# Minibinder variants against the Haloferax volcanii dimethyl sulfoxide reductase transcriptional activator

The target is the dimethyl sulfoxide reductase transcriptional activator from Haloferax volcanii.

Target sequence: MADSTSGVAEAKADTLREQHLQLLLEIEPAKRCSCPLAGPDSAVEDVHTQLDGDVCHAEVTVGDGDASKVVHATTSVGDDCLCRAFAEFECVPRIRRADGECIVVETYLSDRAVITDLVERLDELTERVCLRRLTSDGRGDSTESKTATIDLSSLTAKQREAALIAVHHGYYETPRRTELATLAEALGISKSALSQRLNAVEAKLATAVFDSE

Starting minibinder sequence: GRVIRFSPAMLEHLLEAMIPYGFDLLDALQRRFPDAQLELDLRRVTNPDGSIDRVQEARALDANGRIIRSMTMRFSKEGATYEER

The predicted pose of the binder on its target:
Amino acid sequence: MADSTSGVAEAKADTLREQHLQLLLEIEPAKRCSCPLAGPDSAVEDVHTQLDGDVCHAEVTVGDGDASKVVHATTSVGDDCLCRAFAEFECVPRIRRADGECIVVETYLSDRAVITDLVERLDELTERVCLRRLTSDGRGDSTESKTATIDLSSLTAKQREAALIAVHHGYYETPRRTELATLAEALGISKSALSQRLNAVEAKLATAVFDSE
Amino acid sequence: GRVIRFSPAMLEHLLEAMIPYGFDLLDALQRRFPDAQLELDLRRVTNPDGSIDRVQEARALDANGRIIRSMTMRFSKEGATYEER
Repeated sequence: MADSTSGVAEAKADTLREQHLQLLLEIEPAKRCSCPLAGPDSAVEDVHTQLDGDVCHAEVTVGDGDASKVVHATTSVGDDCLCRAFAEFECVPRIRRADGECIVVETYLSDRAVITDLVERLDELTERVCLRRLTSDGRGDSTESKTATIDLSSLTAKQREAALIAVHHGYYETPRRTELATLAEALGISKSALSQRLNAVEAKLATAVFDSE
Repeated sequence: GRVIRFSPAMLEHLLEAMIPYGFDLLDALQRRFPDAQLELDLRRVTNPDGSIDRVQEARALDANGRIIRSMTMRFSKEGATYEER
């Protein structure tokens, strides 16, 4: 019986995209937040919402131990709606708890760059947003951000040039694709001058990354 | 803890990339403390004079919820500071 009726239903969608980035967010809503979840006196759990224009439909499961009840709520929402903010970034908020002071939301995304935009949008709408858990298989986006954000601004133009040429020619690869002497010739400087520049770059990058003492 | 004050040029860059920089700090904590729970906390702090500072704190926590390490950026009307604990 069970083995003949068990099957995995295939999703029917215009697009099917794996969502491998899990976020757990703690949100303190702004005082003027119109979301009904911002106001309850007692904790609610397992909240499911669906936004239809300016109307939010919420189903809340209220458990009292041996019986669960599903309560349906409908409310008008405006520009300060947290669920609309998530929808702007094509993610679905799963509201795990809400107690009037804090809303705990879990959501899934496929792109780390979208997380940054989502968190920025939430920061505009809330008193506090705390990202408590970021589960991910990939770290690629963070590598890109570090290079663009911190280390280049702290380097002199000559140090930056030396680092870029060294990376481009594979000096920092294992095994290396070039030698220090070859890079120095390409830059038109002595091997010792290049060594000093790369040592300074390495020191500044190491400090920027590991200065967490 | 250690406190670092940023130059005006770095301040402008940090304000434009505040949240991406916070994620870079979080990645650094993950590499240093691979078993720790990680948090990135963004909040507003109202000063006695009514001005609002924006605070960004990356935290690594142990299994009991104690902070092992934190890295905090604070953006005020006077500039930005970086502190770790």

All structures and outcomes here are computed predictions, and none has been confirmed by experiment.

## Round 1: Arg44 to Asn

Does the binder gain or lose affinity with Arg44 to Asn? It loses a great deal of predicted affinity, so the starting design remains the reference, the best so far and the base for each new mutation.

From the binder's second strand, Arg44 forms a salt bridge with target Asp123 and hydrogen bonds to the backbone of target Asp123 and Thr126. With Asn, the binder cannot be placed reliably. A short, neutral amide probably cannot stand in for the long, positive side chain.

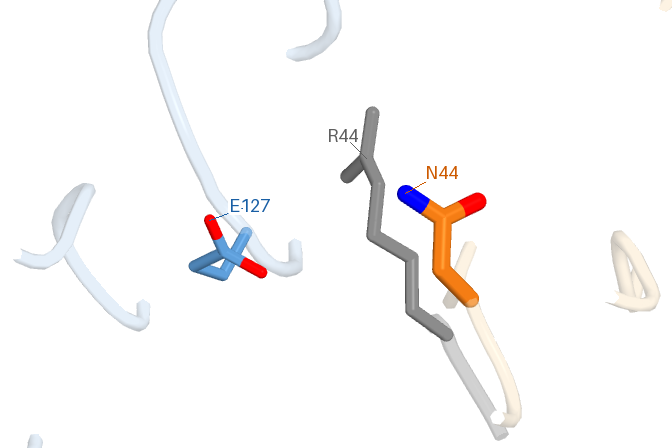
Arg44 to Asn near target Glu127, with the old binder laid onto the new pose, the old side chain gray, the new one orange and the target blue. Each close-up shows one of several predicted models, with close polar atoms joined by dashes; the text follows the consensus of the predictions, so the two can differ.

## Round 2: Ala17 to Thr

What is the call on Ala17 to Thr: keep, cut or indifferent? Keep; predicted binding improves greatly, and this becomes the reference.

Ala17, in the binder's helix, has no steady partner, whereas Thr hydrogen bonds to target His168 and rests against it. The pose shifts, bringing binder Phe6 onto target Ile165 and binder Glu84 into a salt bridge with target Arg160. Threonine's hydroxyl and methyl groups may help settle this arrangement.

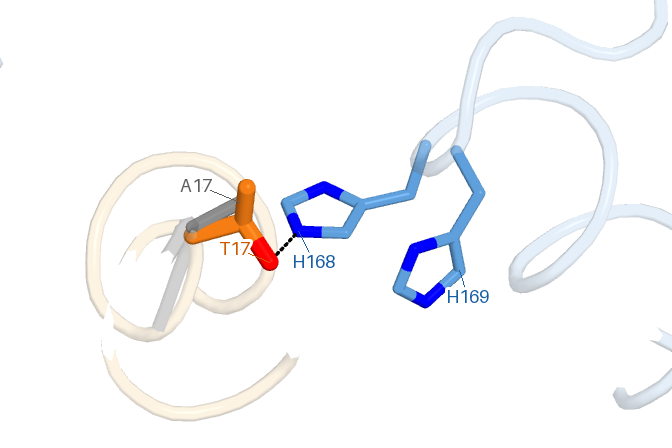
Ala17 to Thr with target His168 and His169, the old binder laid onto the new pose.

## Round 3: His13 to Gln and Pro20 to Tyr

What do His13 to Gln and Pro20 to Tyr do to binding? They weaken it sharply in the prediction, and the reference stands.

In the binder's helix, Gln13 loses histidine's hydrogen bond and packing with target His169. Tyr20 only grazes target Thr116, where proline sits snugly. The binder shifts, and its Ile19 leaves target Val119. The bulky ring may fit poorly, but neither mutation is tested alone.

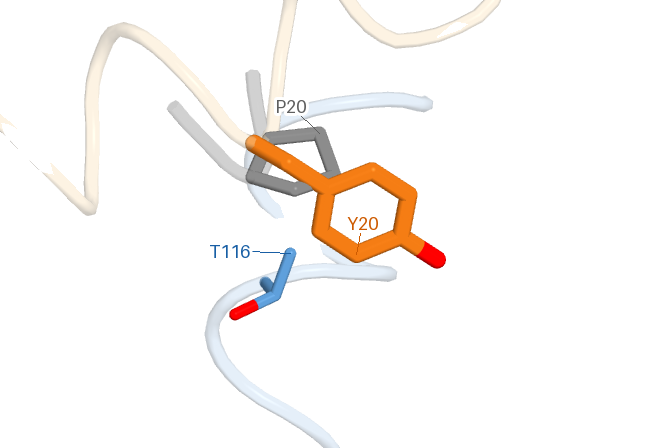
Pro20 to Tyr with target Thr116, the old binder laid onto the new pose.

## Round 4: His13 to Gly, Pro20 to Asp and Tyr21 to Arg

Are His13 to Gly, Pro20 to Asp and Tyr21 to Arg a gain or a loss? Seemingly neither; predicted binding is about the same, and the reference stays.

These helix mutations remove the contact of binder residue 13 with target His169 and that of residue 21 with target Leu164 and His168. Asp20 merely brushes target Thr116. In the shifted pose, binder Leu40 packs against target Leu131 and binder Leu42 against target Asp123, which may compensate.

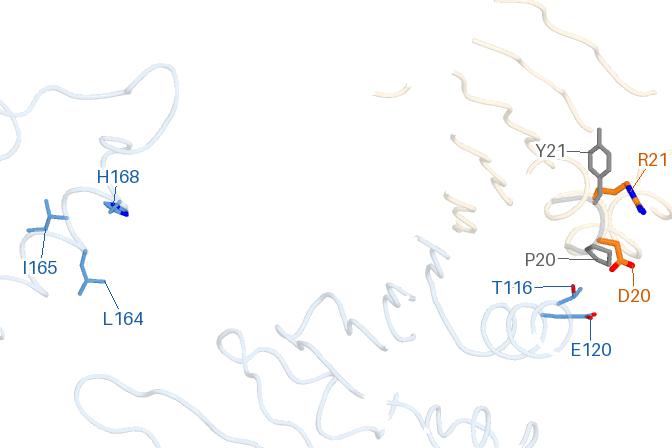
Pro20 to Asp and Tyr21 to Arg with target Thr116, Glu120, Leu164, Ile165 and His168.

## Round 5: Leu42 to Asn

Does Leu42 to Asn raise, lower or preserve binding? It roughly preserves modelled binding and is not carried forward.

On the binder's second strand, Asn gives up leucine's packing against target Val129 but keeps the backbone hydrogen bond to it, even as the pose shifts. Strands pair through their main chains, which may explain this tolerance.

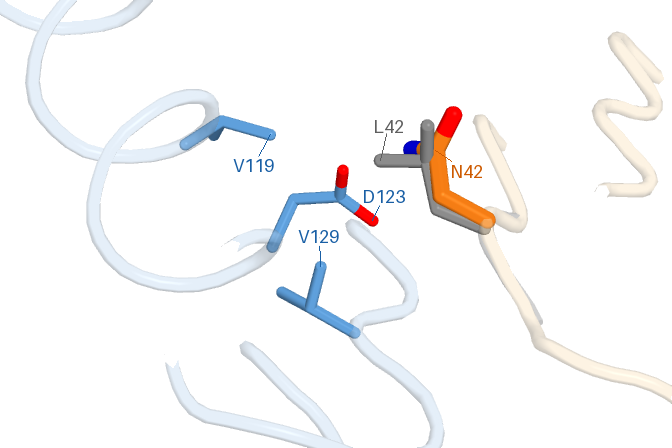
Leu42 to Asn with target Val119, Asp123 and Val129, the old binder laid onto the new pose.

## Round 6: His13 to Asn, Thr17 to Glu and Tyr21 to Arg

How do His13 to Asn, Thr17 to Glu and Tyr21 to Arg affect binding strength? Predicted strength decreases, so the reference holds.

All three helix positions let go of the target patch around Leu164, His168 and His169. Binder Arg21 instead forms a salt bridge with target Glu120, and the shifted binder loses Ile19's packing against target Val119. The new charge pair apparently cannot offset the combined losses.

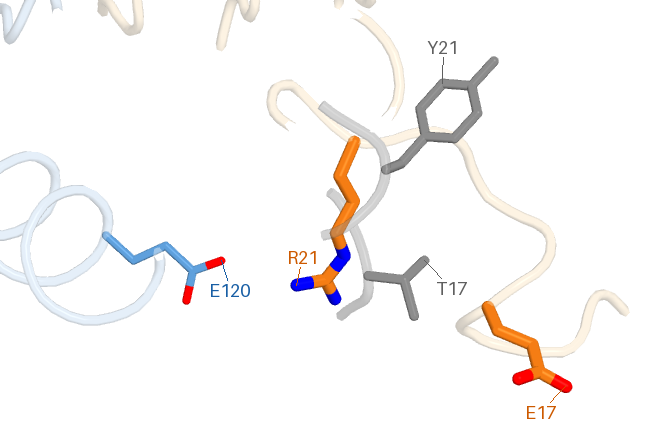
Tyr21 to Arg and Thr17 to Glu with target Glu120, the old binder laid onto the new pose.

## Round 7: His13 to Glu and Ile19 to Pro

Is affinity gained or lost with His13 to Glu and Ile19 to Pro? Predicted affinity is lost, and both mutations are dropped.

Binder Ile19 lies against target Val119, Glu120 and Asp123, while Pro19 finds no lasting contact. Glu13 loses target His169, and binder Phe23 leaves target Leu131 as the pose moves. Proline lacks a backbone amide hydrogen and may distort the helix here, though its effect is not isolated.

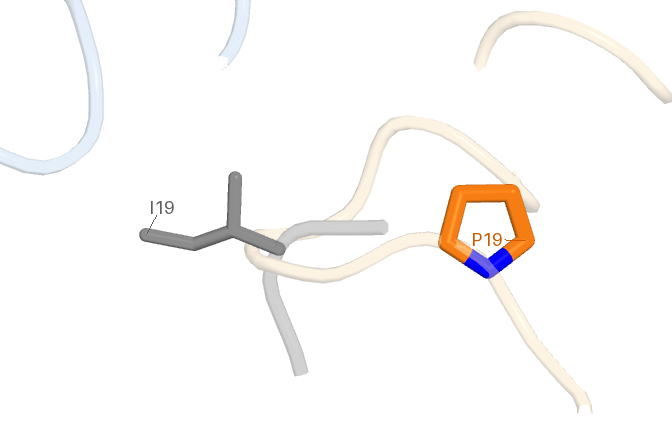
Ile19 to Pro, the old binder laid onto the new pose, with no target residue near enough to draw.

## Round 8: Thr17 to Glu, Pro20 to Gln and Phe23 to Leu

Keep, cut or indifferent for Thr17 to Glu, Pro20 to Gln and Phe23 to Leu? Cut; predicted binding worsens.

From the binder's helix, Phe23 covers target Ile115, Thr116, Val119 and Leu131, but the smaller Leu reaches only Ile115 and Thr116. Glu17 loses target His168, while Gln20 hydrogen bonds to target Thr116 in a shifted pose. Thinner hydrophobic packing is one plausible cause among these changes.

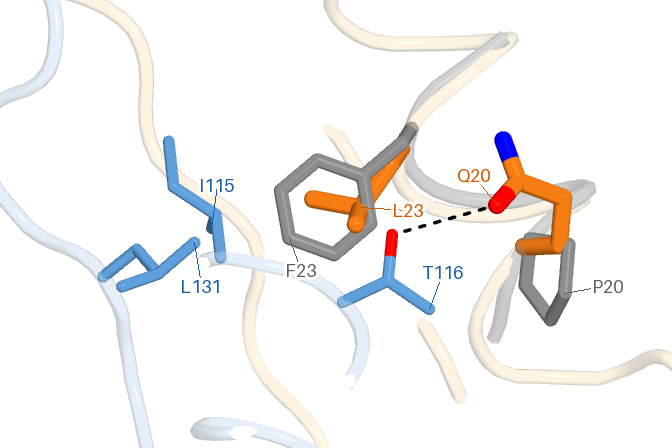
Phe23 to Leu and Pro20 to Gln with target Ile115, Thr116 and Leu131, the old binder laid onto the new pose.

## Round 9: Arg32 to Gln and Leu42 to Asp

What happens to binding with Arg32 to Gln and Leu42 to Asp? It is predicted to weaken greatly, and the reference stands.

In the reference, helix residue Arg32 only skims target Ser153, while Leu42 pairs with and packs against target Val129. The variant has no dependable placement. Since neutral Asn is tolerated at binder position 42, a negative charge near target Val129 and Asp123 is the likelier problem, although Gln32 may contribute.

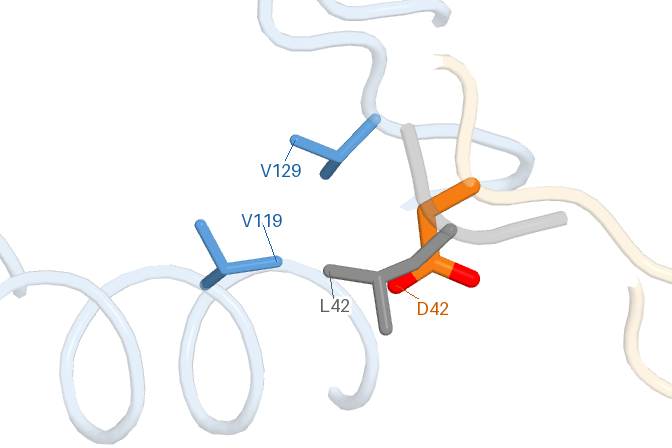
Leu42 to Asp with target Val119 and Val129, the old binder laid onto the new pose.

## Round 10: Arg2 to Tyr

Is Arg2 to Tyr a gain or a loss? Seemingly a wash in predicted binding, so the reference stays.

On the binder's first strand, Arg2 forms a salt bridge with target Glu161 but also lies against the like-charged target Lys158. Tyr rests on target Arg160, which loses its salt bridge with binder Glu84. Removing attraction and repulsion together may roughly balance out.

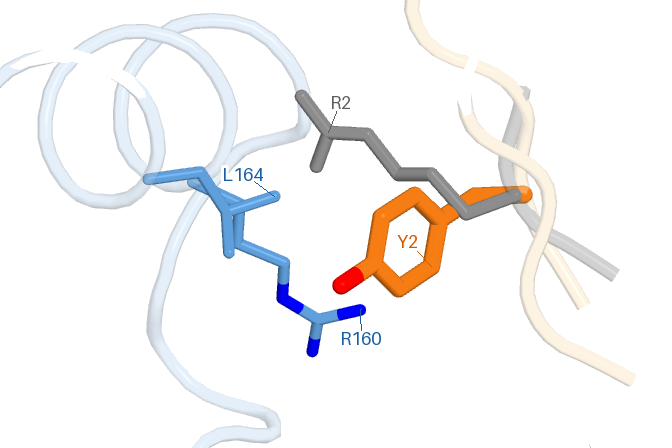
Arg2 to Tyr with target Arg160 and Leu164, the old binder laid onto the new pose.

## Round 11: Tyr21 to Leu and Arg31 to Met

Do Tyr21 to Leu and Arg31 to Met raise, lower or preserve binding? They roughly preserve computed binding, and neither is kept.

In the binder's helix, position 21 trades target Leu164 and His168 for His169. Met31 lies against target Arg160 and Leu164, whereas Arg31 hardly reaches target Leu152. This region seems to accept different packing arrangements with little preference.

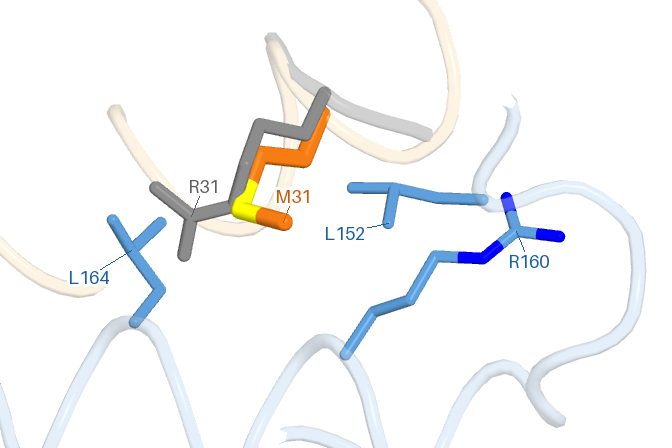
Arg31 to Met with target Leu152, Arg160 and Leu164, the old binder laid onto the new pose.

## Round 12: Asp41 to Trp

What is the impact of Asp41 to Trp on binding strength? Predicted strength falls steeply, and the reference holds.

Asp41, on the binder's second strand, forms a salt bridge with target Arg128 and touches target Cys130. With Trp, the binder's position becomes uncertain. Losing the charge, crowding the paired strands with a large ring, or both could be responsible.

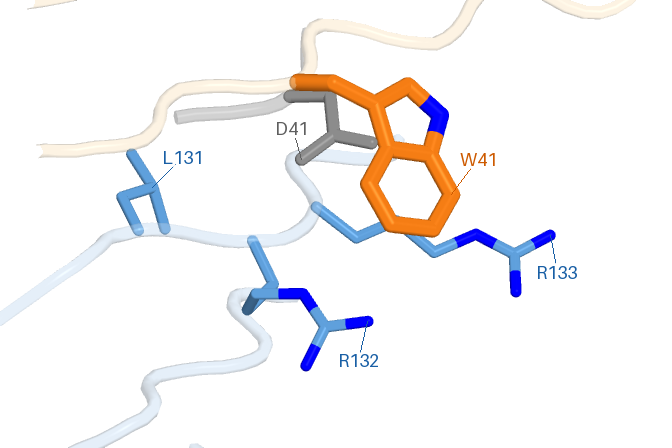
Asp41 to Trp with target Leu131, Arg132 and Arg133, the old binder laid onto the new pose.

## Round 13: Leu25 to Tyr and Leu42 to Ile

Does the binder gain or lose affinity with Leu25 to Tyr and Leu42 to Ile? It gains predicted affinity, and both mutations enter the reference.

Helix position 25 grazes target Leu164 before and after. Ile42 keeps the backbone bond and packing with target Val129. Elsewhere, binder Pro20 gains target Glu120, while binder Ile4 and Phe6 leave target Glu161 and Ile165. Beta-branched isoleucine generally suits strands, but the contacts do not reveal which mutation helps.

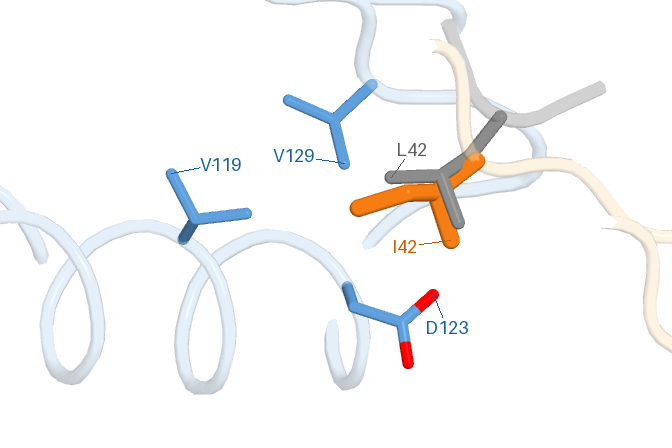
Leu42 to Ile with target Val119, Asp123 and Val129.

## Round 14: Met73 to His

What is the call on Met73 to His? Indifferent; predicted binding is flat, and Met stays.

On the binder's fourth strand, Met73 has no steady partner, and His only brushes target His168. Binder Arg2 gains contacts with target Glu161 and Leu187, apparently to little effect.

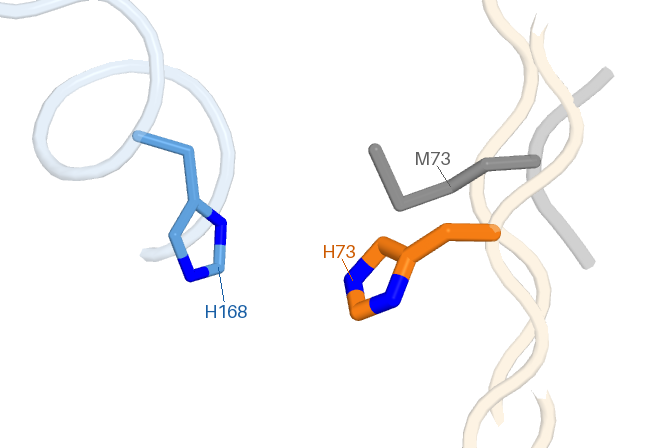
Met73 to His with target His168.

## Round 15: His13 to Glu, Thr17 to Asn and Thr46 to Arg

What do His13 to Glu, Thr17 to Asn and Thr46 to Arg do to binding? They strengthen it slightly in the prediction, and this becomes the reference.

By now binder His13 and Thr17 make only glancing contact around target His168, and their replacements make nothing steady. The pose shifts, and on the second strand Arg46 forms a salt bridge with target Glu127, where Thr had no partner. That bridge may supply the small gain, though it is not tested alone.

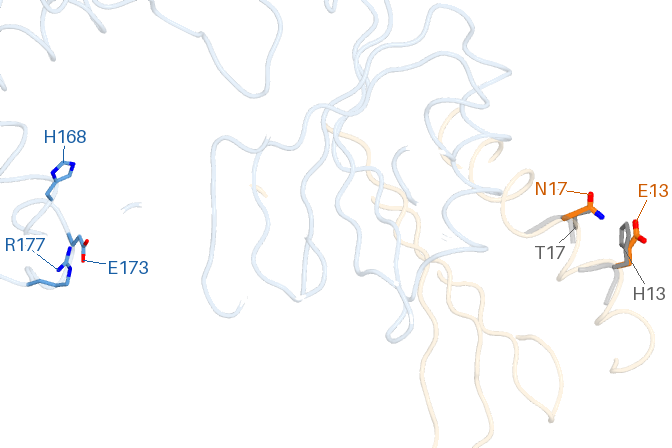
His13 to Glu and Thr17 to Asn with target His168, Glu173 and Arg177.

## Round 16: Ile68 to Leu

Would Ile68 to Leu count as a gain or a loss? Seemingly neither; modelled binding is about level, and the reference stays.

Neither side chain at this fourth-strand position steadily touches the target, so exchanging similar hydrophobic residues probably matters little.

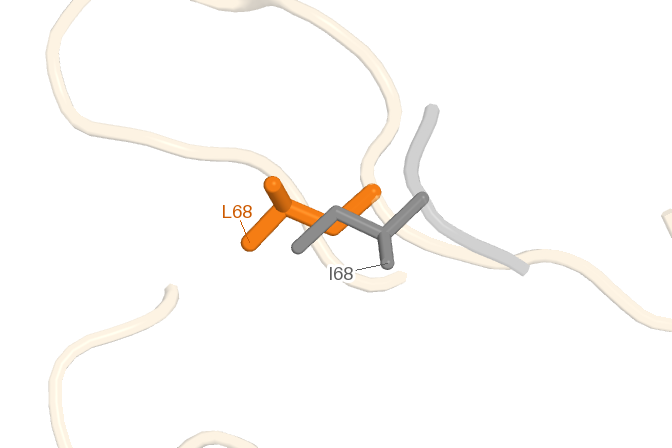
Ile68 to Leu, with no target residue near enough to draw.

## Round 17: Ser76 to Thr

Does Ser76 to Thr raise, lower or preserve binding? It essentially preserves predicted binding and is not kept.

This binder loop position has no lasting target contact with either residue. Contacts gained elsewhere, including binder Phe23 against target Arg112, bring no evident benefit.

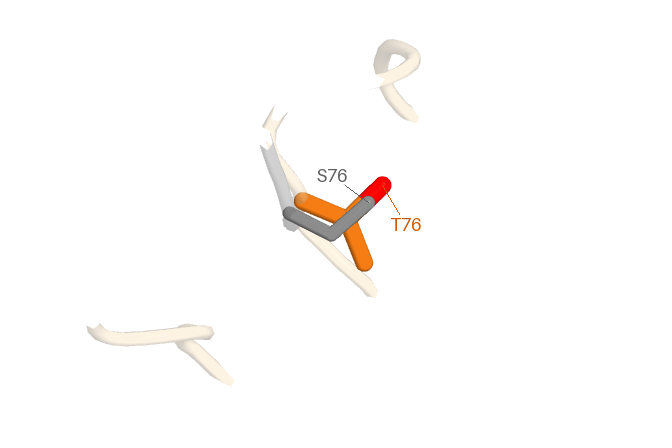
Ser76 to Thr, with no target residue near enough to draw.

## Round 18: Arg44 to Lys

How does Arg44 to Lys affect binding strength? Predicted strength is about unchanged, and the reference keeps Arg.

Lys loses the salt bridge with target Asp123 but retains the hydrogen bonds to the backbone of target Asp123 and Thr126, along with main-chain pairing to target Glu127. Set beside Asn in round 1, this suggests that a long, positive side chain reaching the target backbone matters more than the salt bridge itself.

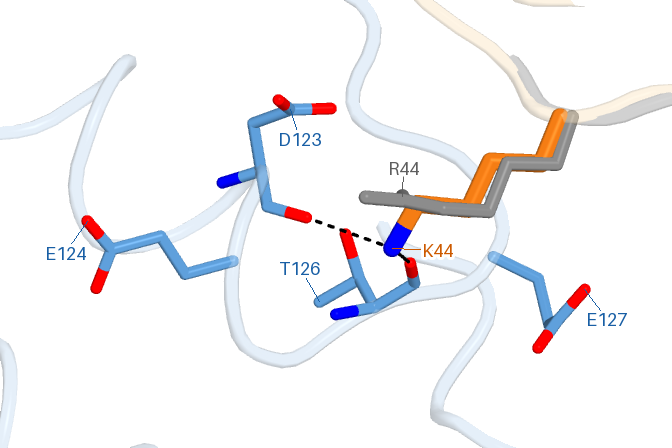
Arg44 to Lys with target Asp123, Glu124, Thr126 and Glu127.

## Round 19: Pro20 to Arg, Ile42 to Thr and Arg46 to His

Is affinity gained or lost with Pro20 to Arg, Ile42 to Thr and Arg46 to His? Neither; predicted affinity hardly moves, and the reference stands.

Binder Arg20 only skims target Thr116 and Glu120, where proline packs. Thr42 loses the packing against target Val129 but keeps the backbone bond. His46 replaces the salt bridge to target Glu127 with a hydrogen bond and packing. The retained strand pairing may cushion these changes.

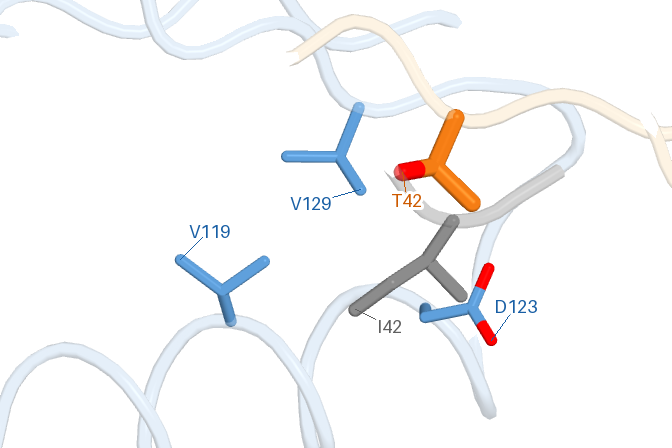
Ile42 to Thr with target Val119, Asp123 and Val129.

## The overall best design

Which design ranks highest? The one from round 15, with a confidently modelled interface and far better predicted binding than the start. It differs from the start by His13 to Glu, Ala17 to Asn, Leu25 to Tyr, Leu42 to Ile and Thr46 to Arg.

Final sequence: GRVIRFSPAMLEELLENMIPYGFDYLDALQRRFPDAQLELDIRRVRNPDGSIDRVQEARALDANGRIIRSMTMRFSKEGATYEER

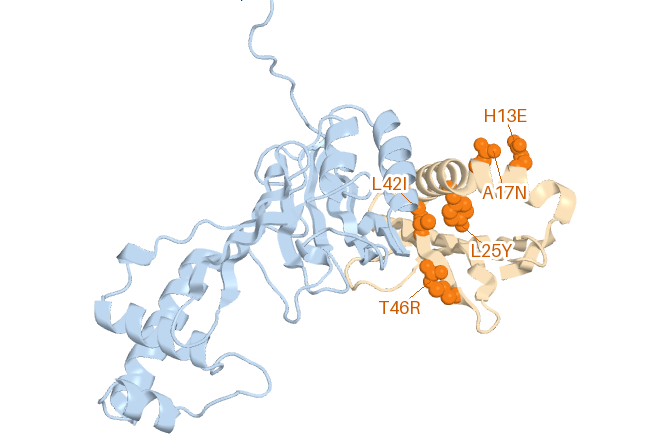
The whole final complex, with the target pale blue, the binder pale orange and side chains that differ from the start as orange spheres.

## What does this target want from a binder?

The predictions favor a binder strand paired with target Glu127 to Leu131 through the backbone of binder positions 40, 42 and 44. The clearest side-chain preferences are a long, positive Arg or Lys at 44, and Asp over Trp at 41, facing target Arg128. Binder position 42 is Ile in the best design, though Leu, Asn and Thr are accommodated. Binder Glu39, Arg46, Arg54 and Asp27 add salt bridges to target Arg132, Glu127, Asp123 and Arg112 respectively, but none is tested alone.

They also favor a binder helix that lays hydrophobic Ile19 and Phe23 on the target surface around Ile115, Val119 and Leu131, with compact Pro20 beside them, though Asp or Arg can stand there. Contact around target His168 accompanies a large early gain, yet the best design does without it.

The predictions disfavor binder Asn44 and Trp41. With less certainty, because these come only in combinations, they also argue against a negative charge at 42, proline at 19, a bulky ring at 20, Glu at 17 and a smaller side chain at 23.